User: A lone tryptophan sits among the residues of this site on a DUF6434 domain-containing protein from Actinomycetes. How do edits to a 69-residue minibinder fare against it?

Target: MSANRVGESRPEPAPELSGAELLRWYWTLEELTGLARRTGVPAGGGKAALTERLAAALDGRAVPAPAPAARRGGRQLKAPVDGASVIPEGQRCSQVLREFFLREIGPGFHFDAFMREYVARGAGRTLADAVAHWHATRQRAAEPQEVGAQFEFNRFLRDWHARHPDGTRDQALAAWREHRARPRD

Starting binder: QYNVELPGEPDDEDEQEFARLFRRLMGLTPAEQKAAFQALPPNEQIEFYWFLEENVEDEISDDLYFNFR

Modelled complex:
Amino acid sequence: MSANRVGESRPEPAPELSGAELLRWYWTLEELTGLARRTGVPAGGGKAALTERLAAALDGRAVPAPAPAARRGGRQLKAPVDGASVIPEGQRCSQVLREFFLREIGPGFHFDAFMREYVARGAGRTLADAVAHWHATRQRAAEPQEVGAQFEFNRFLRDWHARHPDGTRDQALAAWREHRARPRD
Amino acid sequence: QYNVELPGEPDDEDEQEFARLFRRLMGLTPAEQKAAFQALPPNEQIEFYWFLEENVEDEISDDLYFNFR
Repeated sequence: MSANRVGESRPEPAPELSGAELLRWYWTLEELTGLARRTGVPAGGGKAALTERLAAALDGRAVPAPAPAARRGGRQLKAPVDGASVIPEGQRCSQVLREFFLREIGPGFHFDAFMREYVARGAGRTLADAVAHWHATRQRAAEPQEVGAQFEFNRFLRDWHARHPDGTRDQALAAWREHRARPRD
Repeated sequence: QYNVELPGEPDDEDEQEFARLFRRLMGLTPAEQKAAFQALPPNEQIEFYWFLEENVEDEISDDLYFNFR
């Protein structure tokens, strides 16, 4: 495993990739969008959802429907809401929901990957169920793989500058992009 | 090249507000970008980071992340 990381380079974004290989590497939005065009996969809905659709398509599996941003007239919960409010299909991480979660959970709440996924897939569940999901995922949310890009960037840059006190902005950004491009196992 | 338009117009008012903020930041200096970002409540700073990661070209979002520090 360690030998495969050293010197390993990312393959070209191509339809011959497996879904597993796609998920192993970092890709830019432009690269994912280009791959979607080449494979006939819908390109909308944000990077994470696009990546899931591409992985399914590359493996010959049913492609998940695009996120319903295009669902015109889809219901969104309107204030006032409470814990009994039922999440409709196509609910987005809206200001109404943010205010509810800030009230019920407190100022540490934010829409992380766990909460975004729960809202996207949680039609029929209640907002109280979503609050429980927040509490159930806090330990997992603190793991390195689940920490957002902001935290990883700040940690990387602090450590990089300690090793390169004379480093320039362009050098730091280049080093970050190289670090991010390494494969995930 | 700043691409501030999402594929299709977002229907969600919150996504529209973040898209509007992003376009405003692209007309500001790095110092002004930092100040505008740091003026957001902490939870919105995190959510705006996610918006940029999901919807904005990676070279642009990386530059903004650096400037927000």

Reply: Every structure and binding effect here is computed, and none is measured. Each mutant is made from, and compared with, the current lead, the best design up to that point.

User: What does aspartate 63 to phenylalanine do?

Reply: It is predicted to be very harmful. In helix 4, Asp63 forms a salt bridge with target Arg169, which an uncharged ring cannot do. The mutant has no reliable docking, so that explanation is an inference.

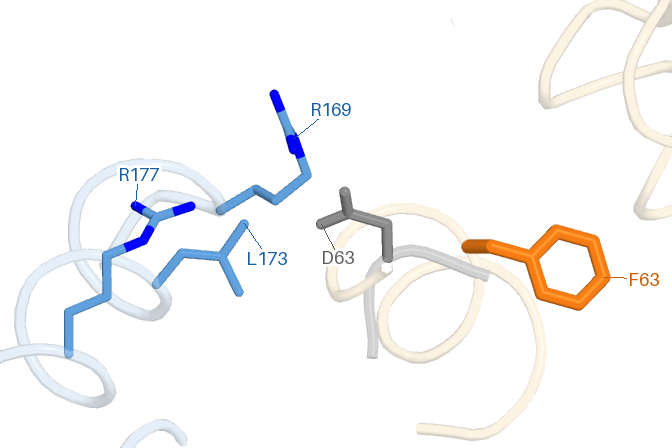
Aspartate 63 to phenylalanine, with the old side chain gray, the new one orange, and target Arg169, Leu173 and Arg177 blue. Only one of the repeated predictions is pictured each time, with dashes for its possible hydrogen bonds; the text goes by what most predictions agree on, which may be fewer bonds.

User: And glutamate 54 to tryptophan?

Reply: This ranks far worse. Glu54, in helix 3, hydrogen-bonds to the backbone of target Lys47 and Ala48. A helix's exposed starting amides suit a carboxylate and probably not a bulky indole, though the mutant's placement is uncertain.

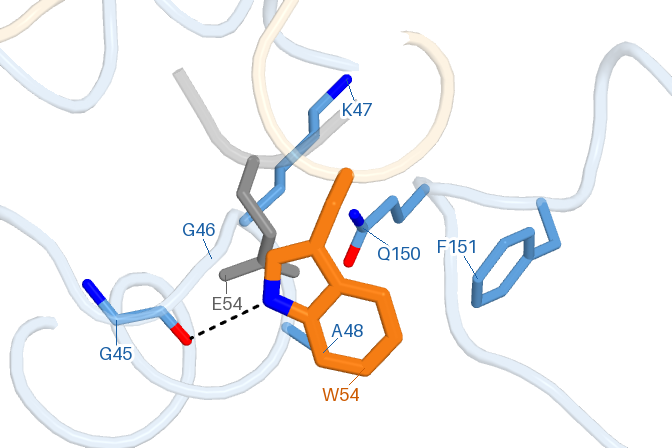
Glutamate 54 to tryptophan, beside target Lys47, Ala48 and Phe151.

User: What about aspartate 63 to glutamine?

Reply: It is computed to be unfavorable, with no dependable binding geometry. Glutamine stays polar but is neutral, suggesting that target Arg169 favors the charge itself.

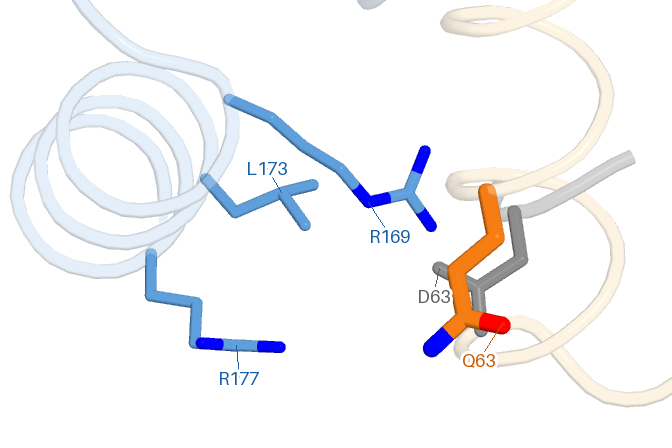
Aspartate 63 to glutamine, near target Arg169, Leu173 and Arg177.

User: How does arginine 69 to tyrosine fare?

Reply: It ranks worse. The binder's terminal arginine lies against target Phe153 and Leu157. A rigid ring may fit less readily than that flexible chain, but the mutant's contacts are unresolved.

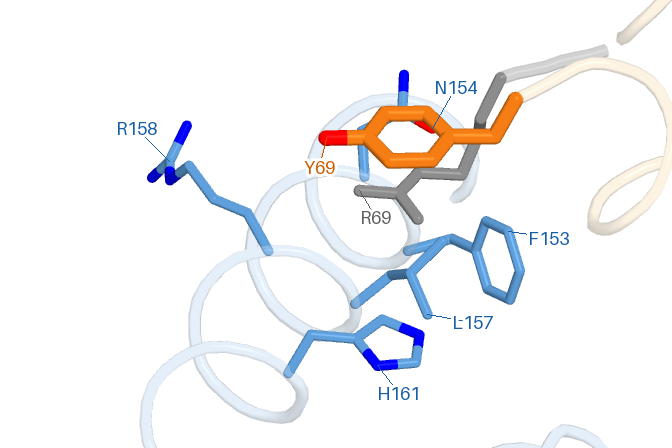
Arginine 69 to tyrosine, with target Phe153, Leu157 and His161.

User: Take aspartate 58 to tyrosine together with aspartate 63 to threonine.

Reply: The pair is predicted to be strongly deleterious, leaving no trustworthy complex. Asp58, in helix 4, hydrogen-bonds to target Tyr26 and the Leu29 backbone and pairs with Lys47. Losing salt bridges to both target Lys47 and Arg169 is a plausible cause, but neither edit can be blamed alone.

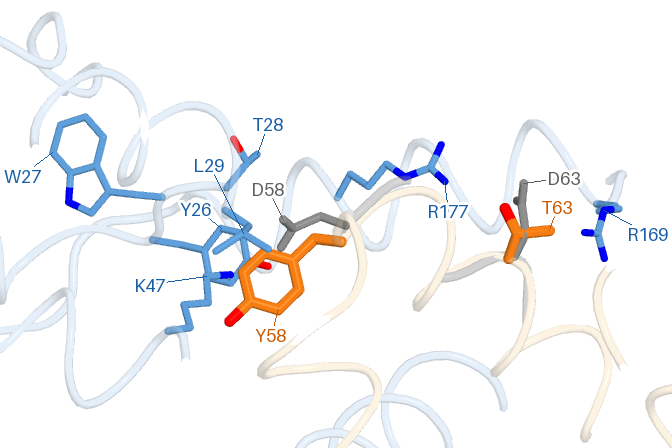
Aspartate 58 to tyrosine and aspartate 63 to threonine, overlaid on the earlier pose near target Tyr26, Lys47 and Arg169.

User: What happens with tyrosine 49 to arginine?

Reply: It ranks far worse, so the starting binder remains the current lead. Tyr49, in helix 3, rests against target Gln150. Trading its ring for a positive charge may spoil that fit, though the mutant cannot be placed with confidence.

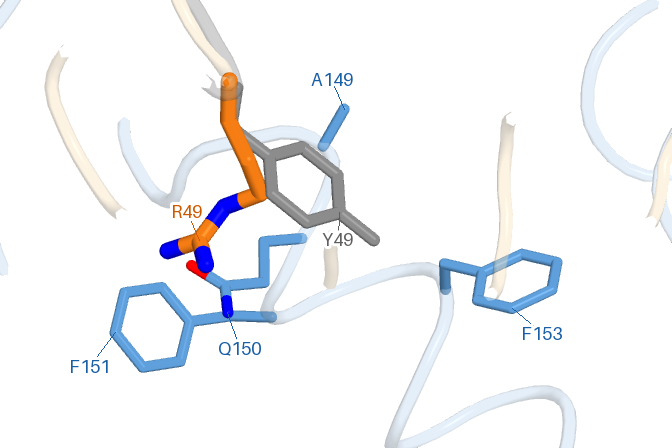
Tyrosine 49 to arginine, overlaid on the earlier pose near target Gln150, Phe151 and Phe153.

User: And aspartate 14 to isoleucine?

Reply: This is predicted to be very helpful, and the mutant becomes the current lead. In helix 1, Asp14 only grazes the target, whereas Ile14 nestles against target Cys93, Ser94, Arg98 and Phe111. A hydrophobic side chain probably settles here because it sheds water more easily than a carboxylate. Binder Asp11, Glu13 and Asn43 also gain contacts.

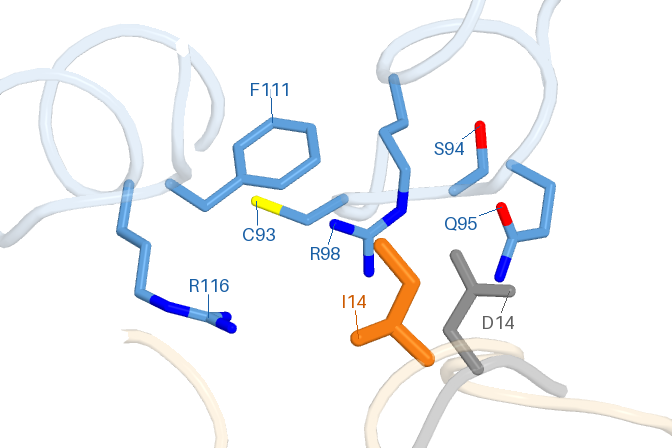
Aspartate 14 to isoleucine, among target Cys93, Ser94, Arg98 and Phe111.

User: What about tryptophan 50 to glutamate plus aspartate 62 to leucine?

Reply: Together they are computed to be favorable, and both carry forward. In helix 3, position 50 trades contact with target Gly148 for Phe151. In helix 4, position 62 gives up a hydrogen bond to target Trp176 and salt bridges to Arg177 and Arg180, and instead meets Phe153, Leu157, Arg169, Ala172 and Leu173. That largely nonpolar patch plausibly suits leucine. The binder also shifts, bringing its Glu53 onto target Phe151, and neither edit earns sole credit.

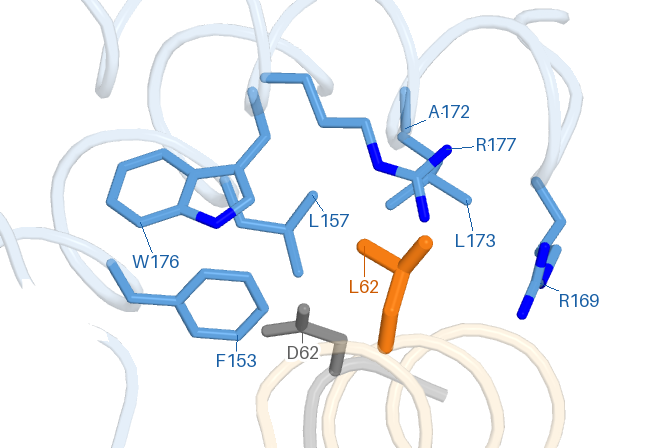
Aspartate 62 to leucine, with target Phe153, Leu157, Leu173 and Trp176.

User: Does glutamate 17 to lysine matter?

Reply: It is predicted to be neutral and is not kept. Glu17, in helix 1, hydrogen-bonds to target Gln95, while lysine finds no lasting partner, so that bond appears dispensable.

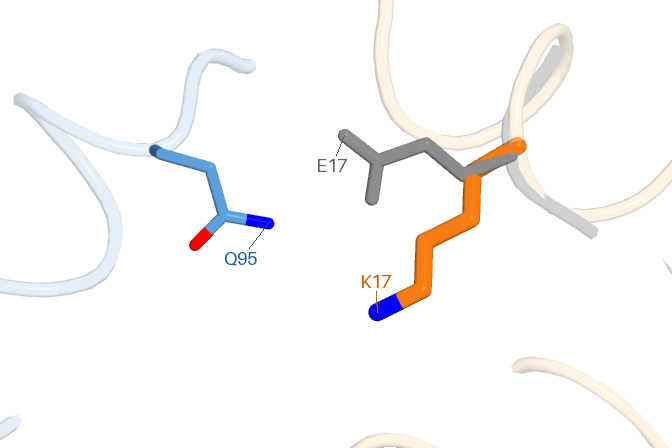
Glutamate 17 to lysine, beside target Gln95.

User: How about tyrosine 49 to methionine?

Reply: It ranks worse. Both residues make a hydrogen bond from their backbone to target Asn154, and although binder Glu13 loses contact with target Gln95, the contacts do not clearly explain the drop.

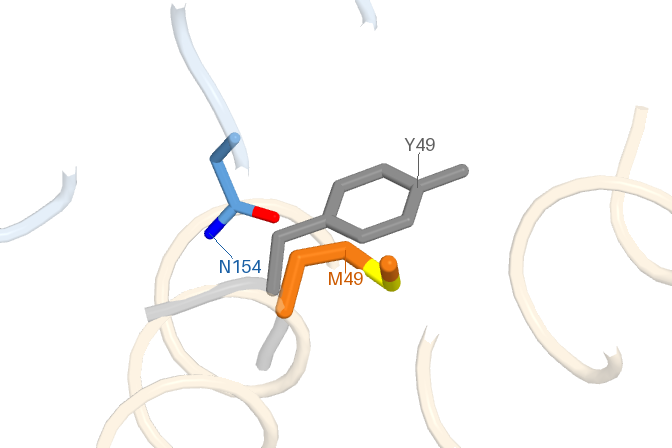
Tyrosine 49 to methionine, beside target Asn154.

User: Consider proline 7 to tyrosine with isoleucine 14 to leucine.

Reply: The combination is predicted to be harmless, but the current lead stands. From a loop, Tyr7 reaches target Leu29 and Thr33, where proline has no consistent contact. Leu14 retains target Cys93 and Phe111 but loses Ser94. The effects may be small or may cancel.

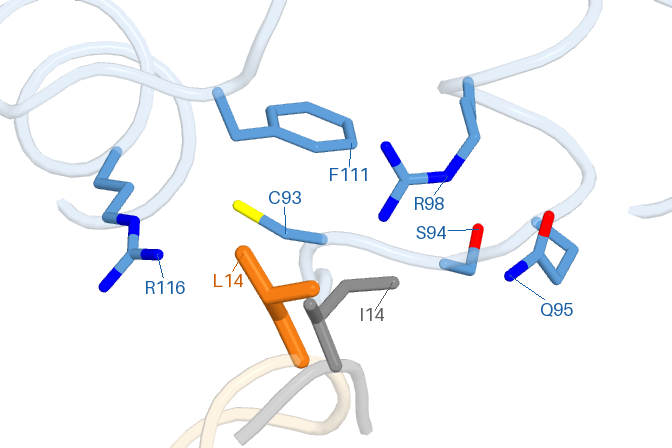
Isoleucine 14 to leucine, with target Cys93, Ser94 and Phe111.

User: What does aspartate 58 to glutamate do?

Reply: It ranks about the same and is set aside. In the current lead, Asp58 hydrogen-bonds to target Tyr26 and Trp176 and pairs with Arg180. Glutamate preserves those bonds, which probably explains why its extra length is tolerated.

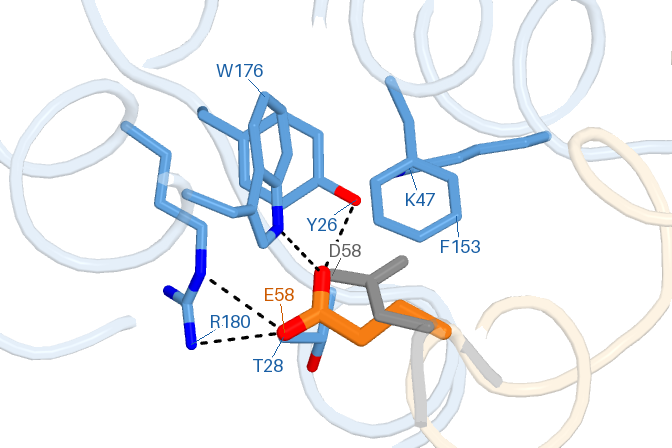
Aspartate 58 to glutamate, near target Tyr26, Trp176 and Arg180.

User: And isoleucine 14 to glutamate?

Reply: The edit is predicted to be neutral, so isoleucine stays. Glu14 leaves target Cys93, Ser94 and Phe111 for a salt bridge with Arg116. The binder repositions and its Glu17 pairs with target Arg98, so new charge pairs may offset the lost packing.

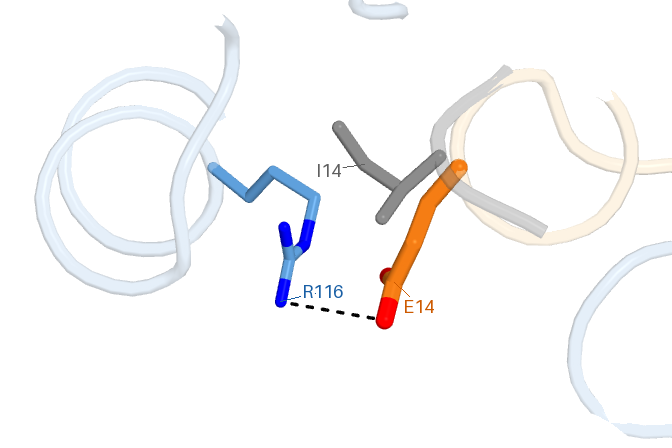
Isoleucine 14 to glutamate beside target Arg116, with the old binder overlaid on the new pose.

User: How does glutamate 15 to aspartate fare?

Reply: It is predicted to be beneficial and joins the current lead. Either acid at this helix 1 position pairs with target Arg116, but binder Asp12, Glu13 and Ile14 now hydrogen-bond to the backbone of target Cys93. The shorter side chain may draw this segment closer.

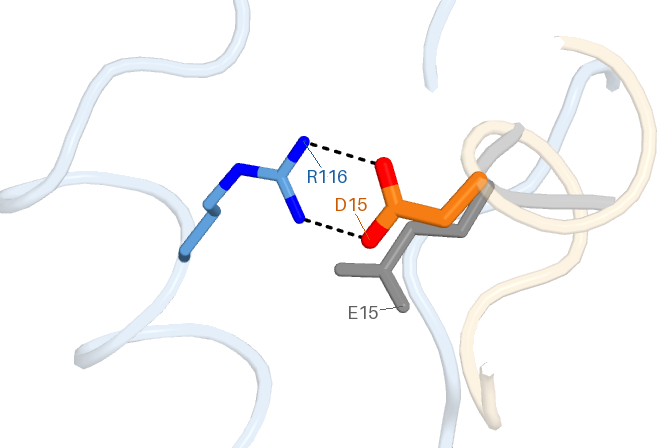
Glutamate 15 to aspartate, beside target Arg116.

User: What about leucine 62 to phenylalanine?

Reply: It ranks about level, and leucine is retained. The ring occupies much the same patch, exchanging target Arg169 for Trp176, which suggests room for either hydrophobic shape.

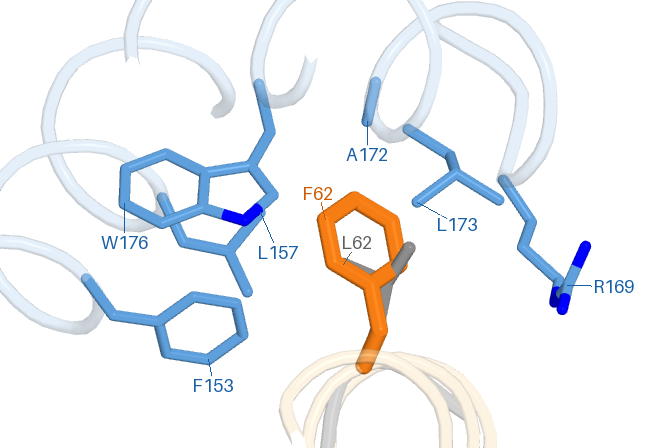
Leucine 62 to phenylalanine, among target Phe153, Leu157, Leu173 and Trp176.

User: Which design is best overall?

Reply: The one combining aspartate 14 to isoleucine, glutamate 15 to aspartate, tryptophan 50 to glutamate and aspartate 62 to leucine. It ranks far better than the start, and its interface is predicted with confidence.

Its sequence: QYNVELPGEPDDEIDQEFARLFRRLMGLTPAEQKAAFQALPPNEQIEFYEFLEENVEDEISLDLYFNFR

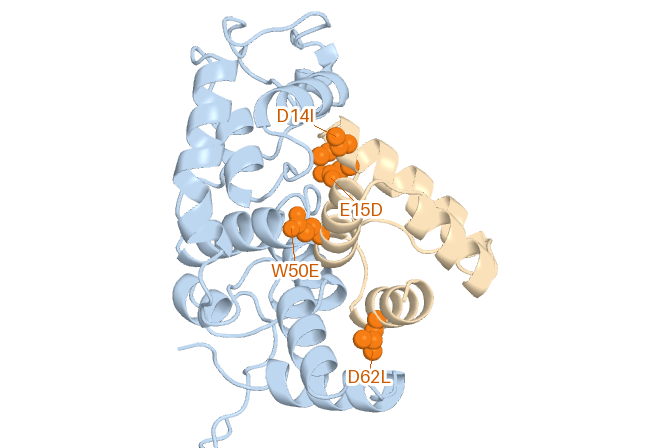
The whole final complex, with the target pale blue, the binder pale orange and side chains that differ from the start as orange spheres.

User: So what does this target want from a binder?

Reply: The predictions favor hydrophobic anchors among well-placed acids. In helix 1, they favor isoleucine at 14 against target Cys93 and Phe111, although glutamate does about as well in a shifted pose, and a short acid at 15 facing target Arg116.

In helix 3, they favor tyrosine at 49 and glutamate at 54, the latter against the backbone of target Lys47 and Ala48. Glutamate at 50 is supported only alongside leucine at 62.

In helix 4, they favor either acid at 58 near target Trp176 and Arg180, leucine or phenylalanine at 62 against target Phe153 and Leu173, and aspartate at 63 for target Arg169.

They argue against removing the charge at binder position 63, and against tryptophan at 54, arginine or methionine at 49, and tyrosine in place of the terminal arginine.